# Editing a nanobody against barstar, one mutation at a time

The target is a bacterial barstar (barnase inhibitor) domain-containing protein, and the binder is a nanobody.

Target, numbered sequentially from 1: MKDFYVGFEGEPEIRFVVNGVGVPEQVLRIWDGYFDAIVERIELESGQWTGLALPYHLHEGWYDGAPWKVPDLVHVLGQWRRIRTAGLSPQCLEVHAAVLELLNTAVECNAEVWISEE

Starting nanobody, numbered the same way: QVKLQQSGGGLVQPGGSLRLSCAASESINIGVVMGWYRQAPGNQRELVATINSKGRIKYADSVKGRFTISRDNAKNTVYLQMNNLEPGDTAVYYCNLIRKEGDGVYPQYWGQGTQVTVSS

Structure prediction before any mutation:
């Protein structure tokens, strides 16, 4: 389990969880501040918020008190990969890479990814 | 097709106030998230404030305590009250509406943009 939340107790935590038959569970803990700094860089696609940007801008999905299943995981992987990382802090760069690895593993294994706010 | 008509904006001195309005052509009572975004030249469009269908409000850190988003569902209108304006608030401000529909379809609409300029 990778942990980017240590030292932020009392602040919101974002979790990514990989679930699948025959796939070891992977959990990634992220301080909300790191996650927001990265997700806010996701750009409009044809004038629309898509993928992870949509629940972020709706302030719904993982914000609703229950785990939220990532739809269209291949699209979301591509979306995450395209985030411009110039100017991100070293910690945010590590978070971006960890999420990218998690998403790539989930796509390769035909697993599900769930996001929650704790 | 929802149309968003923005009004307000203009030129103001630092410390001044402006109120932006965004009127939707359809009801915003149910399943509608509205928000304000801004874009300065050379920058990507950034979140200013949103108010979701459950009444949850989010502000960008840079505007907390100075800006207030509100909605009047009877008038299908969202407002952004901007107080204590700073030169860094200079941008084109865009109203956004996202309608929640079944099957994961979320039509999204943007207003035409309103220039806000804060200069001494």
């Amino acid at each position: 389990m990778k942990d980017f939340y240590v030292g932020f107790e009392g602040e919101p935590e974002i979790r990514f969880v990989v679930n699948g038959v025959g796939v070891p569970e992977q959990v990634l803990r992220i301080w909300d501040g790191y996650f927001d700094a990265i997700v806010e860089r996701i750009e409009l696609e044809s004038g629309q918020w898509t993928g992870l940007a949509l629940p972020y801008h709706l302030h719904e999905g993982w914000y609703d008190g229950a785990p939220w299943k990532v739809p269209d995981l291949v699209h979301v992987l591509g979306q995450w990969r395209r985030i411009r990382t110039a100017g991100l802090s070293p910690q945010c760069l590590e978070v971006h890479a960890a999420v990218l690895e998690l998403l790539n593993t989930a796509v390769e294994c035909n697993a599900e990814v769930w996001i929650s706010e704790e | 097709q929802v149309k968003l008509q923005q009004s307000g904006g203009g030129l103001v001195q630092p410390g001044g106030s402006l109120r932006l309005s965004c009127a939707a052509s359809e009801s915003i009572n149910i399943g509608v998230v509205m928000g304000w975004y801004r874009q300065a030249p050379g920058n990507q469009r950034e979140l200013v404030a949103t108010i979701n269908s459950k009444g949850r409000i989010k502000y960008a850190d840079s505007v907390k305590g100075r800006f207030t988003i509100s909605r009047d569902n009877a008038k299908n209108t969202v407002y952004l009250q901007m107080n204590n304006l700073e030169p860094g608030d200079t941008a084109v401000y865009y109203c956004n509406l996202i309608r929640k529909e079944g099957d994961g379809v979320y039509p999204q609409y943007w207003g035409q943009g309103t220039q806000v300029t804060v200069s001494s």

Every structure and every binding effect described here is a computed estimate, not a measurement, and would need experiments to confirm it.

## K58Y

The first candidate changes K58, in CDR2 of the nanobody. In the baseline this lysine forms a salt bridge with the target's D36, and it also hydrogen-bonds to Y56 and rests against its ring. K58Y replaces a long, positively charged chain with an aromatic one.

Predicted binding is weaker, so the baseline stays as it is. The model gives no dependable position for Y58, so its new contacts can't be read. The likely problem is charge: tyrosine is neutral and cannot form a salt bridge with D36.

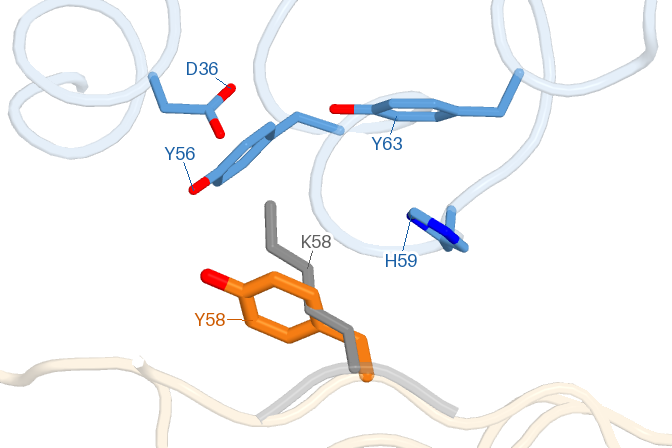
K58Y in close-up, with the old side chain in gray, the new one in orange, and target residues D36, Y56, H59 and Y63 in blue. Dashes in these pictures mark polar contacts in a single prediction; only those that persist from model to model count as bonds in the text.

## K54R

K54 is also in CDR2, where it forms a salt bridge with the target's D64. K54R keeps the positive charge but places it on a larger, differently shaped group.

The mutation is expected to reduce affinity, and the baseline carries on without it. The placement of R54 is too uncertain to say whether the bridge to D64 survives. Since the charge is the same, the size or shape of arginine may be what suits this spot less well.

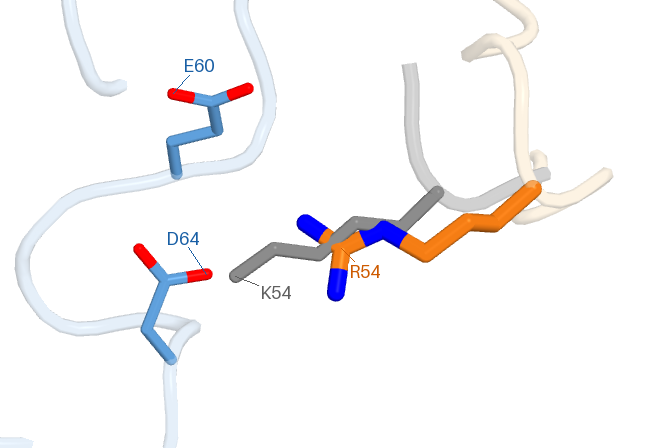
K54R in close-up, with target residues E60 and D64.

## Y106L

Y106, in CDR3, lies against two leucines of the target, L54 and L58. Y106L swaps its aromatic ring for a smaller, purely aliphatic side chain.

The modelled interaction gets weaker, and Y106 remains in the baseline. No trustworthy pose emerges for L106. Leucine is still hydrophobic, so greasiness alone is probably not enough here; the larger aromatic side chain seems to matter.

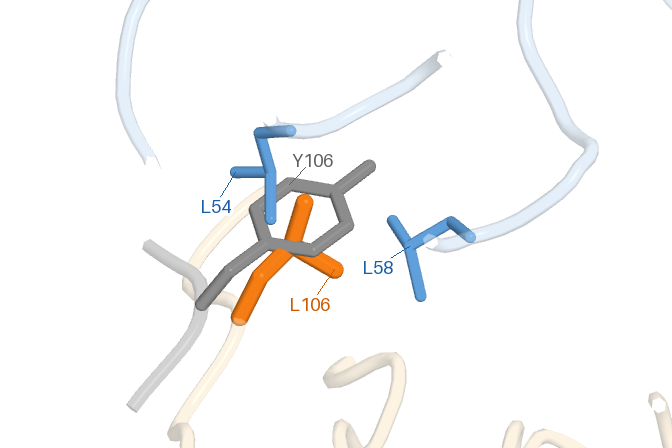
Y106L in close-up, with target residues L54 and L58.

## N96S

N96 sits in CDR3 and makes only marginal contact with the target's W49. N96S leaves a small polar residue in place of a somewhat larger one.

Computed binding goes down, and the mutation is not kept. How S96 sits is unclear in the model. With so little contact to lose, the contacts do not really explain the result.

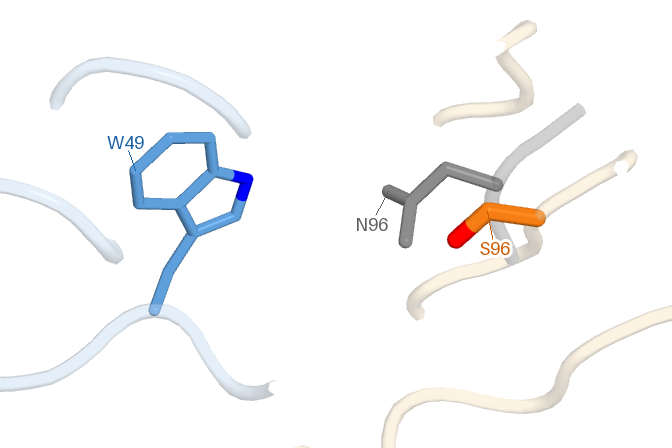
N96S in close-up, with target residue W49.

## Y106I

This candidate returns to Y106 and its contacts with the target's L54 and L58. Y106I again offers an aliphatic side chain, this time branched closer to the backbone.

Predicted binding is weaker than the baseline's, which keeps its tyrosine. I106 has no well-defined position either. The reading from leucine holds for isoleucine: a hydrophobic chain without the ring does not seem to replace tyrosine against these two leucines.

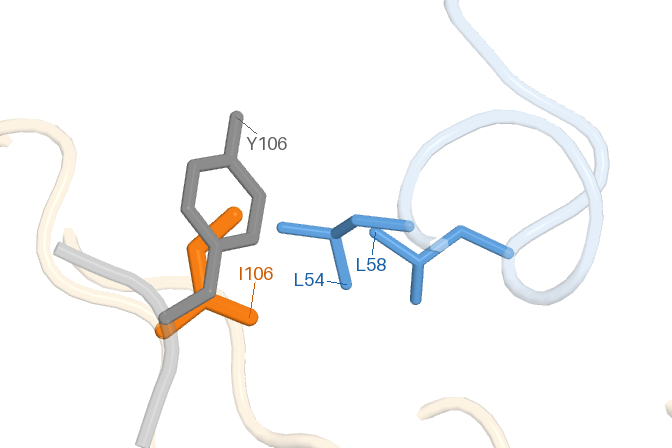
Y106I in close-up, with target residues L54 and L58.

## I98W

I98 is another CDR3 residue that touches the target's L54 and L58. I98W puts a much bulkier aromatic side chain in its place.

The change is expected to reduce affinity, so I98 stays. The model does not settle on a position for W98. Tryptophan is hydrophobic enough for a leucine-rich surface, which makes its size the more likely difficulty.

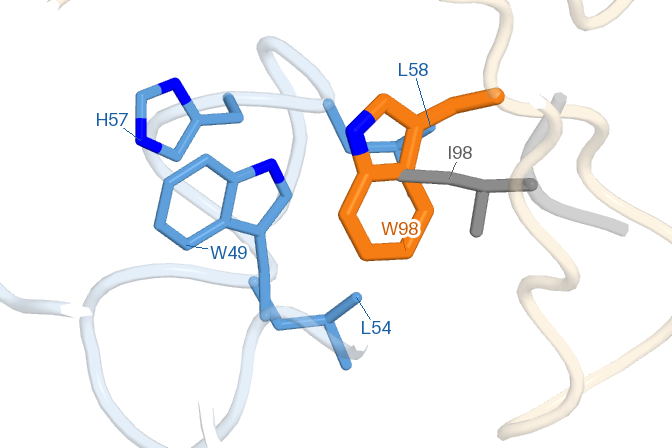
I98W in close-up, with target residues W49, L54, H57 and L58.

## Q108N

Q108, in CDR3, lies along the target's Q48 and W49 and hydrogen-bonds to the backbone of W49. Q108N keeps the same amide group on a side chain one carbon shorter.

The modelled interaction weakens, and the baseline is unchanged. N108 cannot be placed with confidence. Because the chemistry of the amide is preserved, the lost length is the likely cause: asparagine may not reach as well.

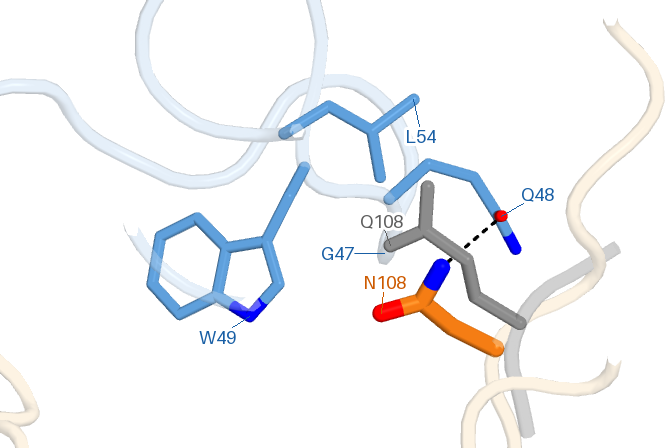
Q108N in close-up, with target residues G47, Q48, W49 and L54.

## N52M

In CDR2, N52 hydrogen-bonds to the backbone of the target's H59. N52M exchanges this polar amide for a longer, hydrophobic side chain.

Computed binding falls, and N52 is retained. M52's contacts are not resolved well enough to describe. Methionine lacks the amide, so losing that backbone hydrogen bond is a reasonable explanation.

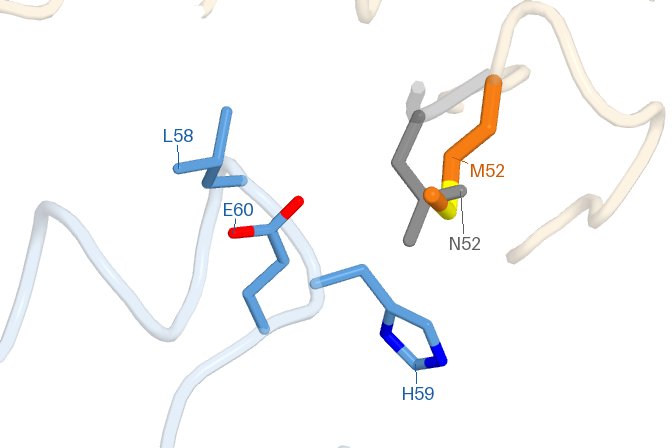
N52M in close-up, with target residues L58, H59 and E60.

## G31N

G31 is in CDR1 and has no lasting contact with the target. G31N adds a polar side chain where there was none.

Predicted binding is stronger, and G31N becomes part of the new baseline. Yet N31 does not settle against the target either, and elsewhere R56 of the nanobody loses its hydrogen bond to the backbone of the target's Y63. The contacts therefore do not explain the gain.

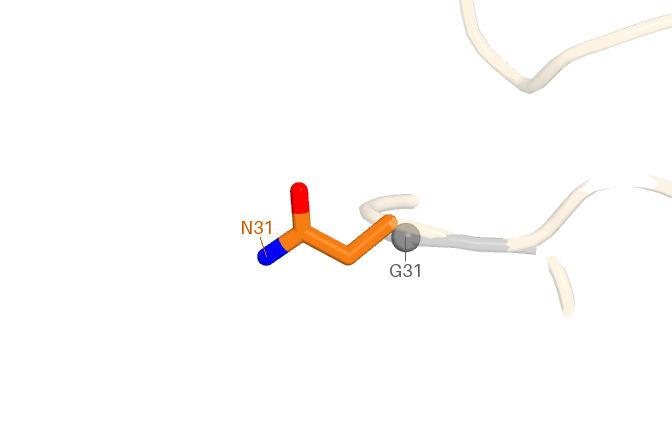
G31N in close-up, with no target residue near enough to be drawn.

## R99L

R99 belongs to CDR3 but, like G31, makes no steady contact with the target. R99L removes a positive charge and leaves a shorter, hydrophobic side chain.

This mutation is expected to enhance affinity, so the baseline now carries G31N and R99L. L99 itself does not touch the target consistently. The visible differences are elsewhere: the nanobody's L47 now meets the target's H57, and N52 hydrogen-bonds to the backbone of both L58 and H59, while K58 loses its contact with H59. Any benefit is probably indirect, and the model does not show how it arises.

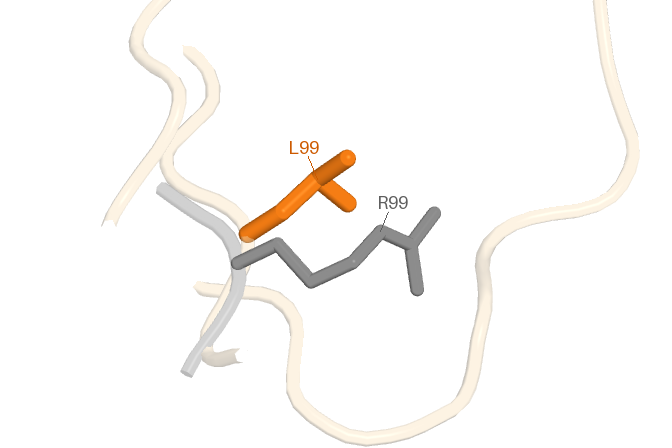
R99L in close-up, with no target residue near enough to be drawn.

## N52Q

The next candidate revisits N52, which in the current baseline hydrogen-bonds to the backbone of the target's L58 and H59. N52Q keeps the amide and lengthens the side chain by one carbon.

Computed binding drops sharply, and N52 stays. Q52 still makes both backbone hydrogen bonds, but two neighbors lose contacts: L47 no longer meets H57, and K54 gives up its salt bridge with D64. The extra length may disturb the surroundings even though the local bonds survive.

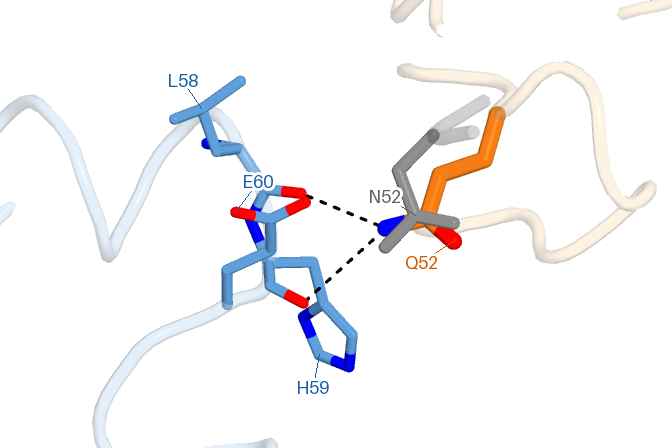
N52Q in close-up, with target residues L58, H59 and E60.

## T50H

T50, in CDR2, just brushes the target's H57. T50H introduces a larger aromatic side chain that can also hydrogen-bond.

Predicted binding is much weaker, and the baseline keeps its threonine. This happens even though H50 gains contact with H57, including a hydrogen bond to its backbone. Meanwhile L47 loses its contact with H57, and K58 loses its contact with Y56. The bulk of histidine may cost more around it than its own contacts return.

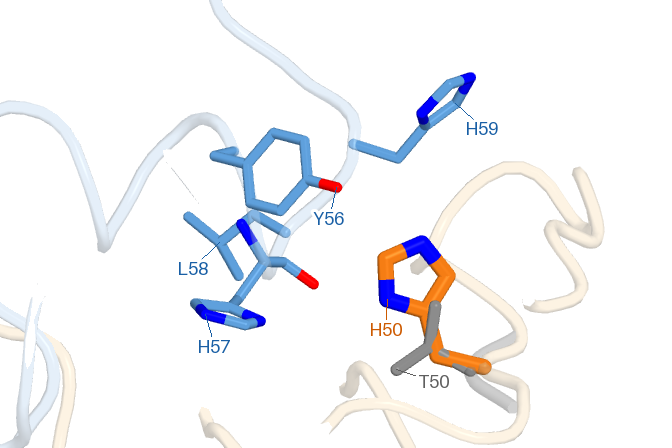
T50H in close-up, with target residues Y56, H57, L58 and H59.

## I98L

I98 comes up again, now resting mainly against the target's L58. I98L keeps the size and the hydrophobic character and changes only where the chain branches.

The modelled interaction becomes far weaker, so isoleucine remains. L98 has no clear resting place in the model. With size and polarity nearly constant, side-chain shape is the likeliest reason.

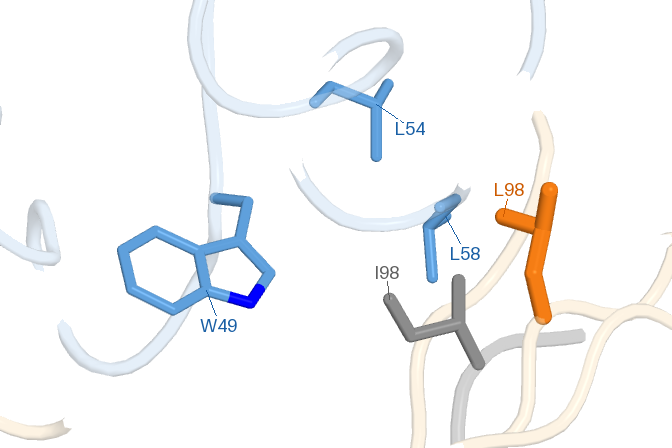
I98L in close-up, with target residues W49, L54 and L58.

## T50S

At T50, with its slight contact to the target's H57, T50S removes a single methyl group and keeps the hydroxyl.

The mutation is expected to reduce affinity, and T50 is kept. S50 has the same slight contact with H57, but L47 again loses its own contact with that residue. The missing methyl may leave this area less well filled.

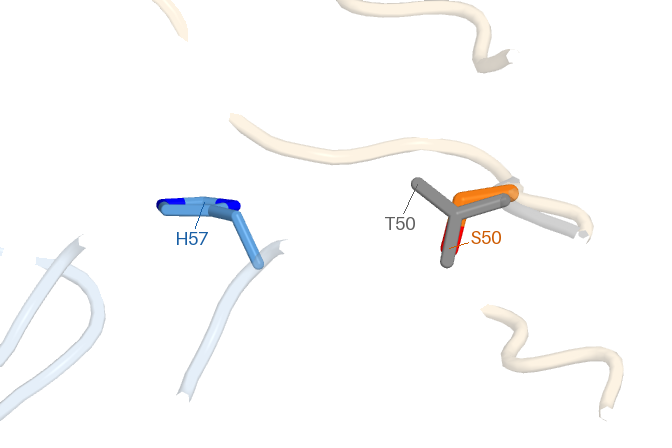
T50S in close-up, with target residue H57.

## Y106D

Y106 still lies against the target's L54 and L58. Y106D replaces the ring with a small, negatively charged side chain.

Computed binding goes down by a large margin, and the baseline holds. D106 retains only faint contact with the two leucines. A charged group is a poor match for such a hydrophobic surface.

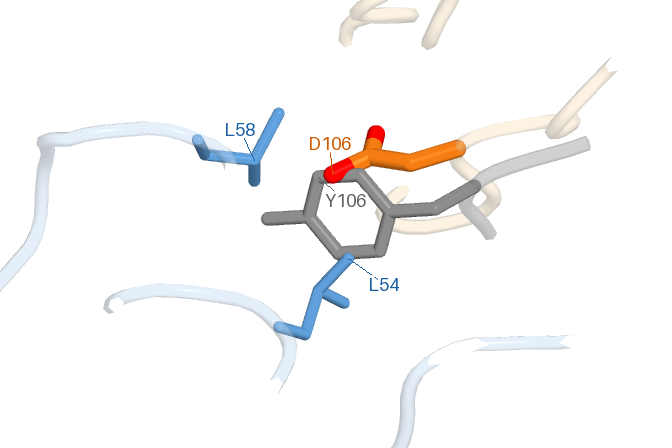
Y106D in close-up, with target residues L54 and L58.

## V33T

V33, in CDR1, sits against the target's L58. V33T keeps a similar size and shape but exchanges a methyl group for a hydroxyl.

Predicted binding is stronger, and V33T joins the baseline. T33 keeps the contact with L58 and shows no new one, so the contacts do not explain the improvement. They do suggest that this spot can accept some polarity.

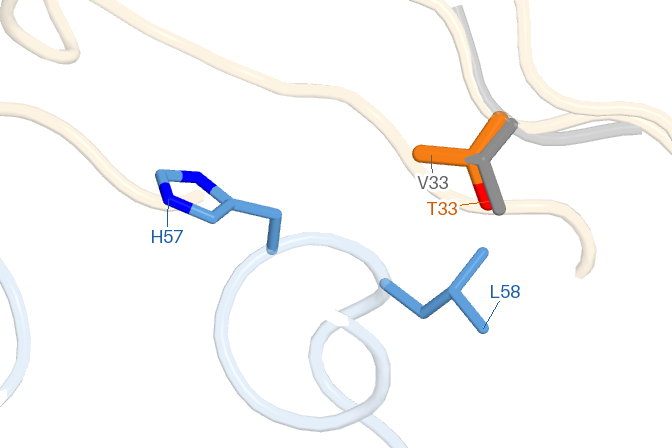
V33T in close-up, with target residues H57 and L58.

## The resulting design

The overall best candidate combines G31N, R99L and V33T: QVKLQQSGGGLVQPGGSLRLSCAASESININVTMGWYRQAPGNQRELVATINSKGRIKYADSVKGRFTISRDNAKNTVYLQMNNLEPGDTAVYYCNLILKEGDGVYPQYWGQGTQVTVSS

Its predicted binding is far stronger than the starting design's, though the model is only moderately confident in the interface. Compared with the start, S53 now hydrogen-bonds to the target's E60, and R56 forms a salt bridge with D64. These contacts cannot be assigned to any single mutation.

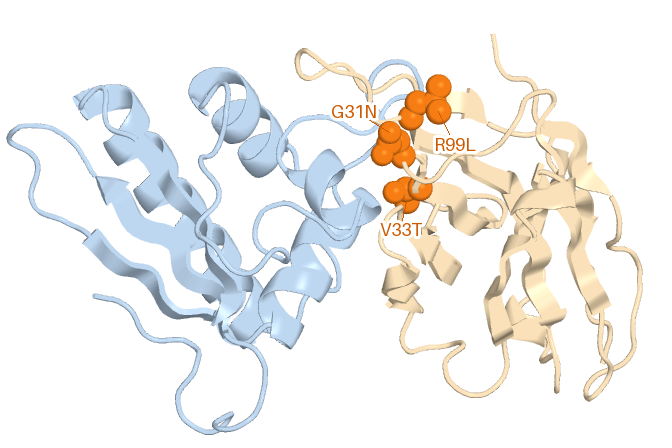
The whole final complex, with the target in pale blue, the nanobody in pale orange, and the side chains that differ from the start as orange spheres.

## What this target wants from a binder

The predictions favor a hydrophobic center facing the target's L54 and L58. At 106 they favor tyrosine: leucine and isoleucine are both weaker, and aspartate is much weaker. At 98 they favor isoleucine, with neither bulky tryptophan nor similarly sized leucine an adequate substitute. Position 33 is more forgiving, since threonine keeps the contact with L58 and improves the prediction.

Around this center, the target offers acidic residues that call for positive charge. Lysine is favored at 58, facing D36, and at 54, facing D64, where even arginine does worse. K100 also forms a salt bridge, with E60, but no alternative was tried there.

Amide side chains of the right length are favored where the binder meets the target's backbone: asparagine at 52, near L58 and H59, and glutamine at 108, beside W49. Changing the length by one carbon weakens the prediction at both. Threonine is favored at 50, where both a larger and a smaller residue coincide with the loss of L47's contact with H57.

The framework residues Y37 and W110 also contact W49 in the final model, but they were never varied, so their importance is untested.

What to avoid, by these predictions, is negative charge against the leucines, loss of the lysines' charge, and the assumption that a new contact means better binding, as T50H shows. The gains from G31N and R99L, away from the target, suggest that positions outside the direct interface also deserve testing, even when the model cannot say why they help.